Nanobody edits against Comamonas polyhydroxyalkanoic acid synthase

Target, polyhydroxyalkanoic acid synthase from Comamonas (possibly a single domain): MSQILIERQHALGLPVVRQHAQTWASKASDKFGVQCRYEAGDQQDVLHFEGNGIEGQLHVTETQLRLQAQLGFLAAMFQDQIEAKLNAQFDEMLQAA

Starting nanobody, numbered sequentially along the chain: QVQLVESGGGLVQAGGSLRLSCAASGFTFSSYSMWWYRQAPGKEREWVAAITSDGGSTWYADSVKGRFTISRDNAKNTVYLQMNSLKPEDTAVYYCNVVVRTSSGRYVDYWGQGTQVTVSA

In silico complex, binder last:
Amino acid sequence: MSQILIERQHALGLPVVRQHAQTWASKASDKFGVQCRYEAGDQQDVLHFEGNGIEGQLHVTETQLRLQAQLGFLAAMFQDQIEAKLNAQFDEMLQAA
Amino acid sequence: QVQLVESGGGLVQAGGSLRLSCAASGFTFSSYSMWWYRQAPGKEREWVAAITSDGGSTWYADSVKGRFTISRDNAKNTVYLQMNSLKPEDTAVYYCNVVVRTSSGRYVDYWGQGTQVTVSA
């Protein structure tokens, strides 16, 4: 069983990063063929995703993004490239202006 | 410099077939997994298929599994997408893609210009 863990700090604040995370959810749904469900909370939002042998969560707070994903057998063959694509997307998401 | 050039798109009737090619240069092709994506009008670019660097494993989006086949020829620096049993929903611009780690340690997605596939009812 293969796992991806990505943690990022940010200074955007929850209202701004929430908008970016919801936009990312739409892109991730298409880019990885996953279904996403976004749950907004008081101090933390959670985005759940699953599909095409990928499942996991993105936790969104005032100062942090934390992604945990489990990869099925076929997806795991591409783990380095999936992680690279995710890191590039998070770089873009966290770009303030 | 990385270059990816797609070809083989066209107009085809539903139920038909097309074979797309992507010629790659500017990186060590045999060391990288290659990916196909597509983008329908008004939609985000979506993943279609991937193939490992040696061609040993392939991975498909559920929407194309059983109809599309990705392959590669490392001697020709070319990745292919065989598309069978085409549906109007497959109408899109098709892109090949690679993620390369640069000397600075950054990961960069490279995309071709794309090739148009139109499937008529």

Every structure and binding outcome here came from prediction, and none from measurement.

Mutant 1. Note on Thr58 to Ala and Val99 to Ile: predicted affinity improved. In CDR3, Val99 had rested against target Lys85, and the longer Ile also reached Gln81 and Ala84 on the same helix. Position 58 in CDR2 remained marginal, grazing target Leu74 and losing a faint contact with Phe78. Wider nonpolar coverage by Ile99 was the likelier explanation, though neither edit was isolated. Both were carried forward, and this design became the incumbent.

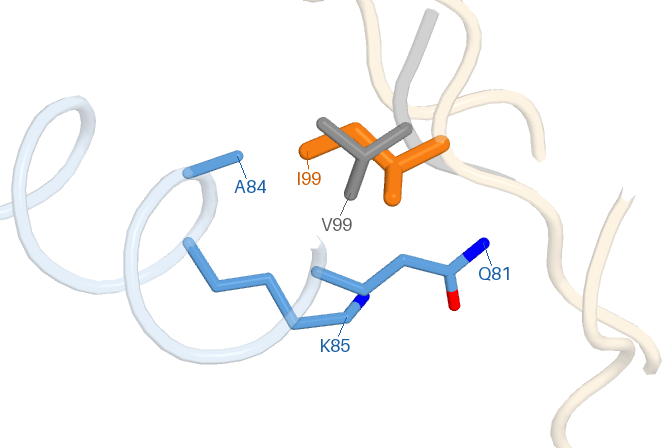
Val99 to Ile beside target Gln81, Ala84 and Lys85, with the old side chain gray, the new one orange and target residues blue. Throughout, dashed lines are the polar contacts of just the one model drawn; the text goes by what most predictions agree on, which may be fewer bonds.

Mutant 2. Tyr32 to His, Ser57 to Ile and Ala58 to Gly, assessed against the target, gave a gain in predicted affinity. In CDR1, His32 gave up the tyrosine's glancing contact with target Gln81, while Gly58 still skimmed target Leu74. Ile57 in CDR2 met target Met77 as Ser had. A hydrophobic side chain plausibly suited methionine better, but no new contact accounted for the gain. All three edits were kept.

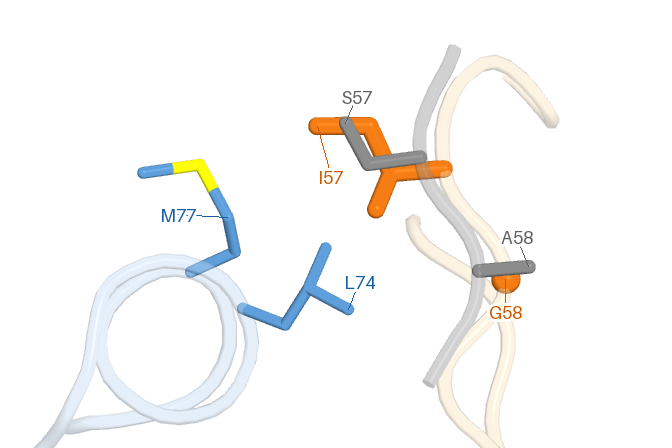
Ser57 to Ile and Ala58 to Gly, with target Leu74 and Met77.

Mutant 3. After Ser33 to Ile, Asp54 to Ser and Gly58 to Thr, predicted binding was greatly reduced. Ile33 in CDR1 touched the same target residues as Ser, Phe78 and Gln81. Binder position 54 had no lasting contact in either form, Thr58 only brushed target Leu74, and binder Trp35 even gained a hydrogen bond to target Gln81. The contacts did not explain the loss. The incumbent stood.

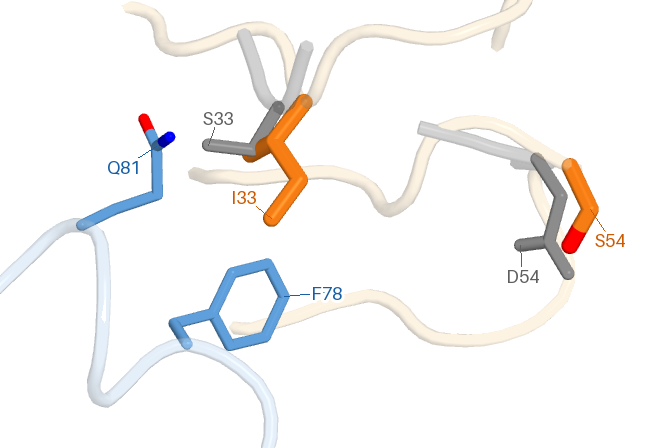
Ser33 to Ile and Asp54 to Ser, with target Phe78 and Gln81.

Mutant 4. The consequence of Trp35 to Phe, Ala50 to Ile and Gly58 to Ala was stronger predicted binding. The smaller ring at CDR1 position 35 traded target Phe78 for Phe32 and retained Gln81 and Lys85. In CDR2, Ile50 added target Gln81 to the Phe78 contact Ala had made, while Ala58 stayed peripheral. The framework contacts shifted too, with binder Arg45 forming a backbone hydrogen bond to target Ser29. Shrinking one side chain while enlarging another may have improved the fit around the target's phenylalanines. All three edits entered the incumbent.

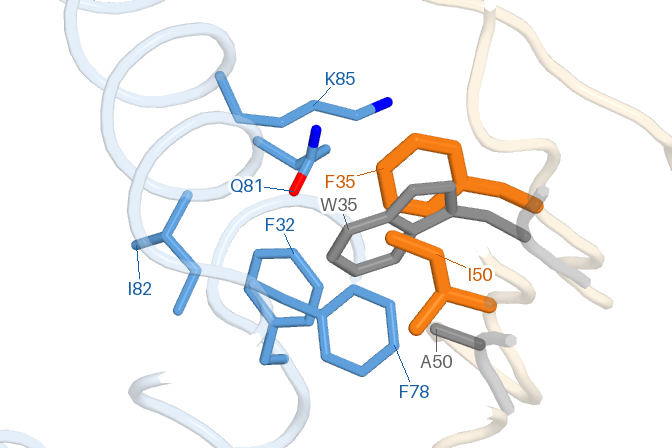
Trp35 to Phe and Ala50 to Ile, with target Phe32, Phe78, Gln81, Ile82 and Lys85.

Mutant 5. Ile50 to Met made a worse binder by prediction. Met kept target Phe78 and reached Phe32, but let go of Gln81. Because this edit came alone, it showed that hydrophobicity was not enough here. The branched, less flexible Ile probably fitted the space beside target Phe78 and Gln81 better, and it was retained.

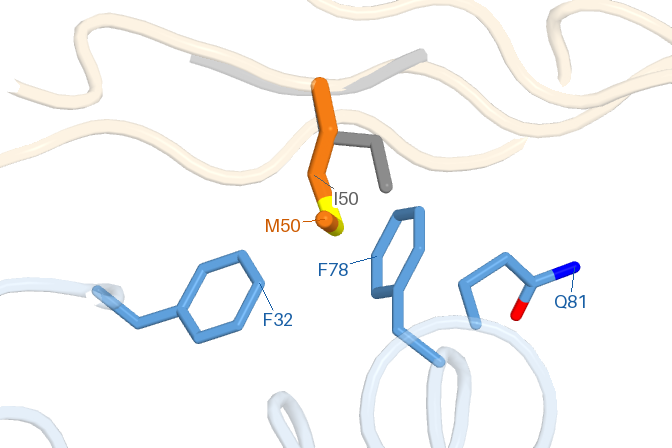
Ile50 to Met, with target Phe32, Phe78 and Gln81.

Mutant 6. With Ala58 to Asp, Ile99 to Leu and Arg106 to Ser, predicted binding went down sharply. Ser106 in CDR3 could not sustain the arginine's salt bridge to target Asp91. Leu99 held target Lys85 but lost Ala84, and Asp58 put a negative charge at the edge of hydrophobic target Leu74 and Phe78. Binder Phe35 also parted from target Phe32. Any of these could have contributed, and no edit was kept.

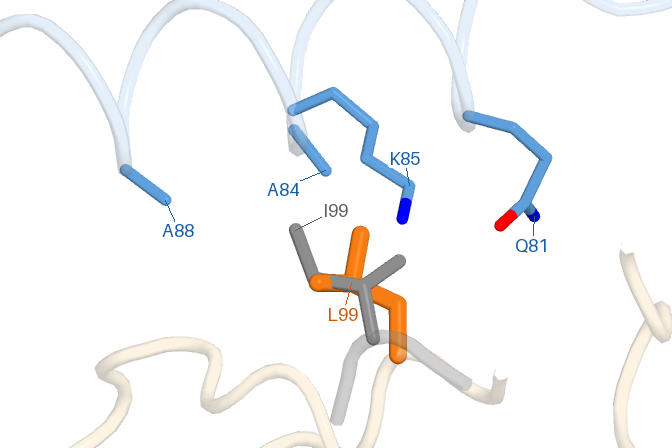
Ile99 to Leu, with target Gln81, Ala84, Lys85 and Ala88.

Mutant 7. Note on Phe35 to Trp, Ile50 to Ala and Ile99 to Val: predicted affinity weakened greatly. These edits restored the starting residues. Trp35 exchanged target Phe32 for Phe78, Ala50 lost target Gln81, and Val99 lost target Ala84. The backbone bond between binder Arg45 and target Ser29 also disappeared. The result supported Phe35, Ile50 and Ile99 as a set without ranking them, and all three stayed.

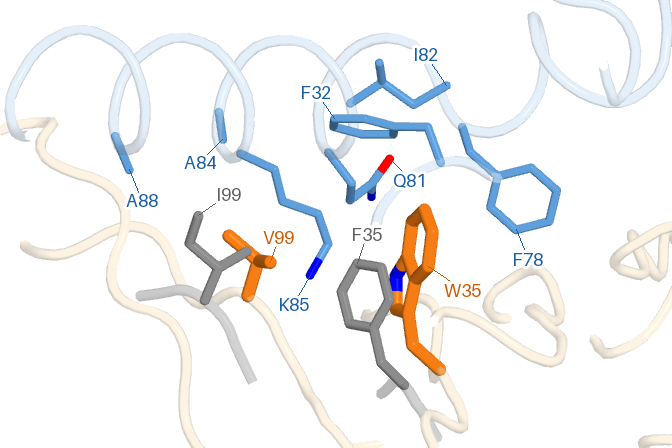
Phe35 to Trp and Ile99 to Val, with target Phe32, Phe78, Gln81, Ile82, Ala84, Lys85 and Ala88.

Mutant 8. Thr52 to Arg, assessed against the target, gave a gain in predicted affinity. Thr52 in CDR2 had simply leaned on target Phe78. Arg preserved that contact and added a hydrogen bond to the backbone of target Met77, suggesting that a long side chain ending in hydrogen-bond donors suited this spot. In the framework, Arg45 gained a salt bridge to target Asp30, and Trp47 took over the backbone-to-backbone bond with target Ser29. The gain belonged to this single edit, though it may have been partly indirect. Arg52 joined the incumbent.

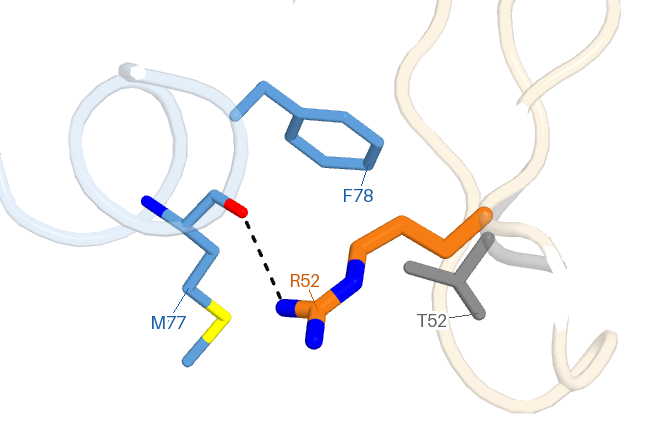
Thr52 to Arg, with target Met77 and Phe78.

Mutant 9. After Arg52 to Glu, Ala58 to Ser and Asn97 to Pro, predicted binding was drastically reduced. The complex could not be modelled reliably, so the new contacts were unknown. Glu could not be expected to donate the arginine's hydrogen bond to the target Met77 backbone. Pro97 removed the CDR3 amide that had bonded to target Lys85 and may have distorted the base of the loop. Ala58 had contributed little contact. The incumbent was unchanged.

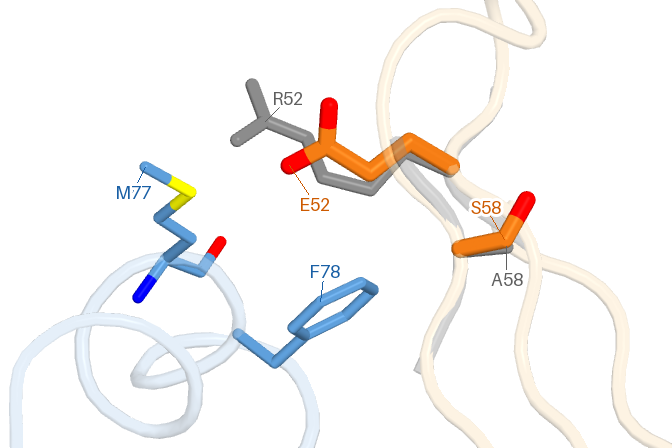
Arg52 to Glu and Ala58 to Ser, laid onto the incumbent's pose, with target Met77 and Phe78.

Mutant 10. The consequence of Ala58 to Asn, Trp59 to Phe and Tyr107 to Gln was much weaker predicted binding. Trp59 in CDR2 had spanned target Phe32, Asn52, Ile54, Leu74, Ala75, Phe78 and Ile82. The smaller Phe lost Phe32, Ile54 and Ile82, and the salt bridge from binder Arg45 to target Asp30 also went. Asn58 remained marginal, and Gln107 in CDR3 still met target Ala84. Poorer filling of the hydrophobic patch seemed the likeliest cause. None of the edits was adopted.

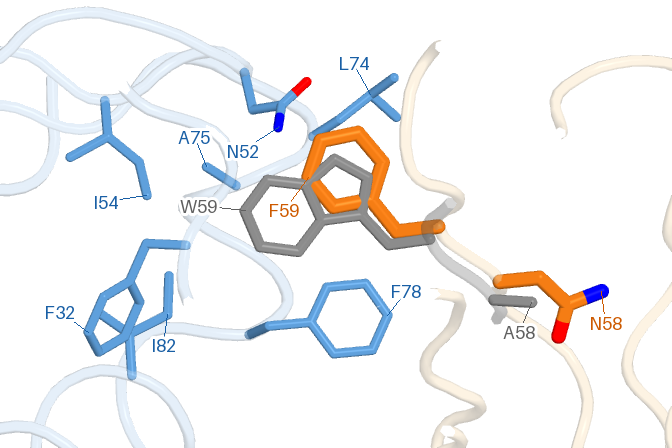
Trp59 to Phe and Ala58 to Asn, with target Phe32, Asn52, Ile54, Leu74, Ala75, Phe78 and Ile82.

Mutant 11. Phe35 to Trp and Ile99 to Leu made a far worse binder by prediction. Trp35 kept target Phe32 and Lys85 and added Gln81, while Leu99 met target Ala84 and Lys85 just as Ile had. Nearby, however, binder Ser33 lost close packing with target Gln81, as did binder Asp109 with target Lys85. The altered shapes may have displaced their neighbours, but the contacts poorly explained so large a drop. The incumbent held.

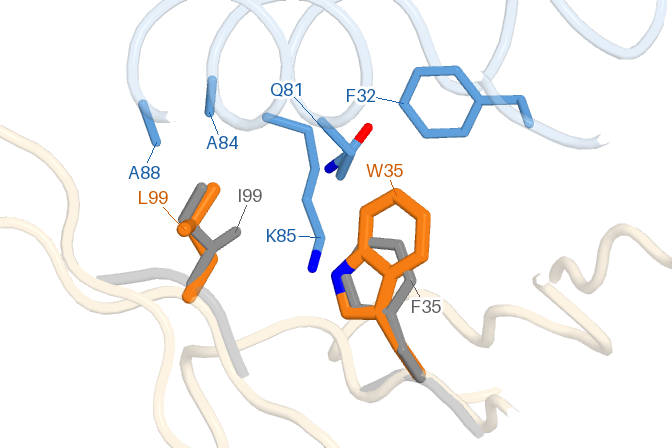
Phe35 to Trp and Ile99 to Leu, with target Phe32, Gln81, Ala84, Lys85 and Ala88.

Mutant 12. With Ser33 to Ile, Ile99 to Thr and Arg106 to Tyr, predicted binding went down steeply. No dependable binding arrangement emerged. The edits removed the serine hydroxyl, at a position that had hydrogen-bonded to target Gln81, and the charge that had paired with target Asp91. They also put a smaller, more polar residue where Ile99 had covered target Ala84 and Lys85. These possible costs could not be separated, and the mutant was dropped.

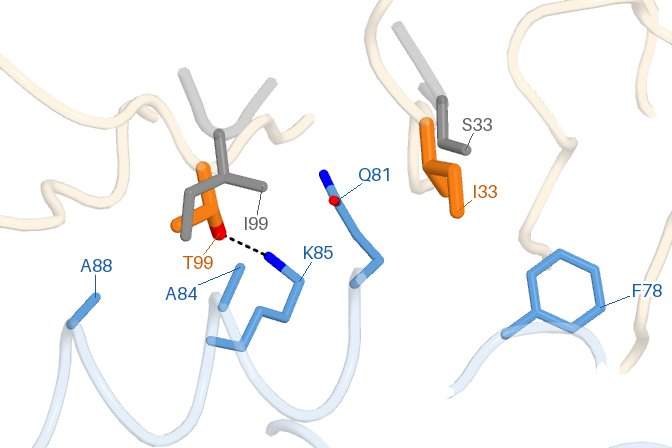
Ile99 to Thr and Ser33 to Ile, with target Phe78, Gln81, Ala84, Lys85 and Ala88.

Mutant 13. Note on Ile50 to Ala, Arg52 to Ser and Ala58 to Thr: predicted affinity weakened markedly. Ala50 kept target Phe78 but no longer reached Gln81. Ser52 lost the bond to the target Met77 backbone and only grazed Phe78, while Thr58 skimmed target Leu74. Hydrogen bonds from binder Ser33 to target Gln81 and binder Tyr37 to target Lys85 also vanished. The shortened CDR2 side chains probably left the target helix poorly covered. The incumbent remained.

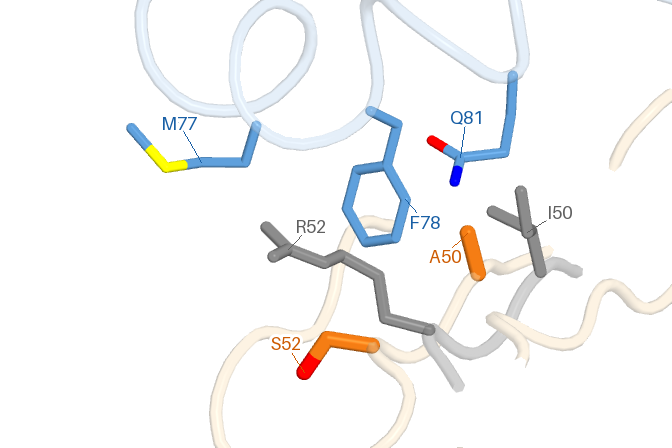
Ile50 to Ala and Arg52 to Ser, with target Met77, Phe78 and Gln81.

Mutant 14. Phe35 to Trp, Ala58 to Phe and Trp59 to Thr, assessed against the target, gave a large loss in predicted affinity. Of the broad patch under Trp59, Thr retained only target Phe78. The ring added at position 58 did not substitute, making just a faint contact with that residue. Trp35 swapped target Phe32 for Gln81, and binder Arg45 lost its salt bridge to target Asp30. As in mutant 10, removing Trp59 was the leading suspect, though other edits accompanied it. Nothing was carried forward.

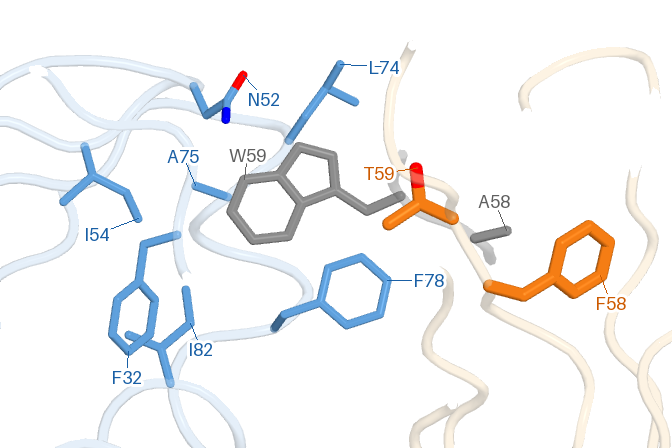
Trp59 to Thr and Ala58 to Phe, with target Phe32, Asn52, Ile54, Leu74, Ala75, Phe78 and Ile82.

Mutant 15. After Ser33 to Phe, Arg52 to Tyr and Asp109 to Trp, predicted binding was severely reduced. The nanobody's placement was too uncertain to yield contacts. Bulky rings had replaced residues that hydrogen-bonded to target Gln81 and the Met77 backbone, along with the CDR3 aspartate that formed a salt bridge to target Lys85. Crowding and lost polar pairing were both plausible causes. The incumbent was retained.

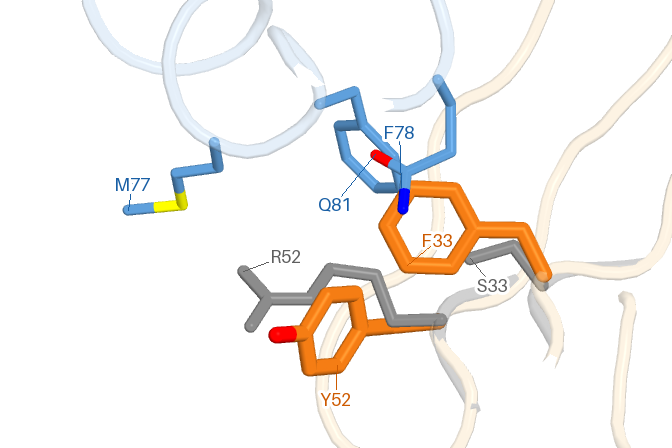
Arg52 to Tyr and Ser33 to Phe, laid onto the incumbent's pose, with target Met77, Phe78 and Gln81.

Mutant 16. The consequence of Ile50 to Thr, Arg52 to Ile and Arg106 to Tyr was far weaker predicted binding. Again the complex had no trustworthy model. Thr50 offered less nonpolar surface for target Phe78, the Ile52 side chain could not bond to the target Met77 backbone, and Tyr106 lacked a charge for target Asp91. These explanations were inferred from the incumbent's structure, and the edits were discarded.

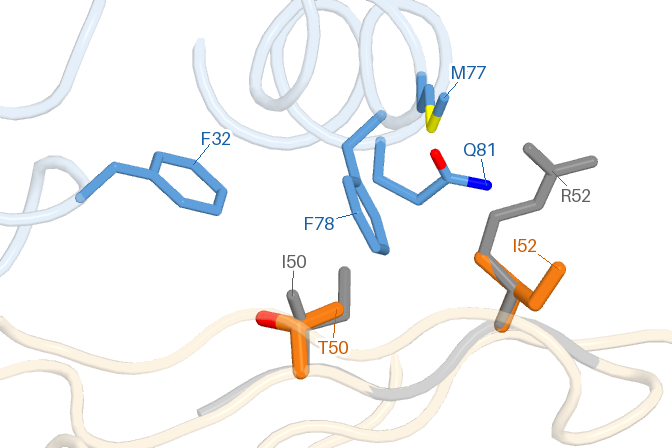
Arg52 to Ile and Ile50 to Thr, laid onto the incumbent's pose, with target Phe32, Met77, Phe78 and Gln81.

The best design overall was mutant 8, which had a confidently modelled interface and was predicted to bind far better than the start. It carried Tyr32 to His, Trp35 to Phe, Ala50 to Ile, Thr52 to Arg, Ser57 to Ile, Thr58 to Ala and Val99 to Ile.

Final sequence: QVQLVESGGGLVQAGGSLRLSCAASGFTFSSHSMFWYRQAPGKEREWVAIIRSDGGIAWYADSVKGRFTISRDNAKNTVYLQMNSLKPEDTAVYYCNVIVRTSSGRYVDYWGQGTQVTVSA

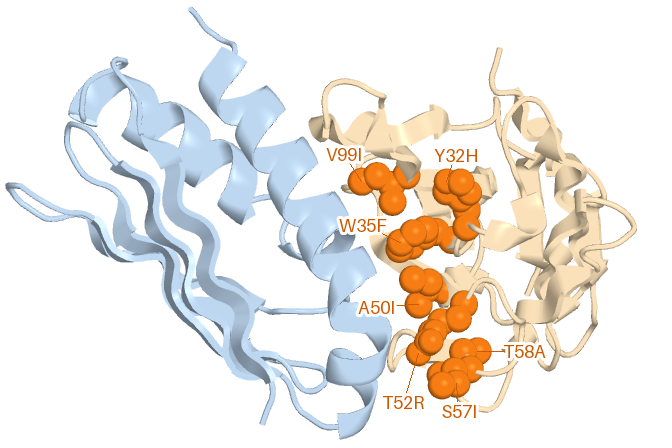
The whole final complex, with the target pale blue, the binder pale orange and side chains that differ from the start as orange spheres.

For this target, the predictions favored closely fitted hydrophobic side chains. Binder Trp59 covered the patch around target Phe32, Ile54, Leu74, Phe78 and Ile82, with Phe35 also meeting Phe32. Branched isoleucines sat at binder position 50 against target Phe78 and Gln81, at 57 against Met77 and Phe78, and at 99 against Ala84 and Lys85.

They also favored polar partners around that core. Binder Arg52 bonded to the target Met77 backbone and small Ser33 to target Gln81. Binder Tyr37, Asn97 and Asp109 engaged target Lys85, while binder Arg45 and Arg106 paired with target Asp30 and Asp91.

The predictions argued against Met at binder position 50 and, less specifically, against shrinking 59, enlarging 33, restoring Trp35, exchanging Ile50 or Ile99, or removing the polar partners. Peripheral position 58 was Ala or Gly in every improvement. Only Arg over Thr at 52 and Ile over Met at 50 rested on single edits, and the other preferences were inferred from combinations.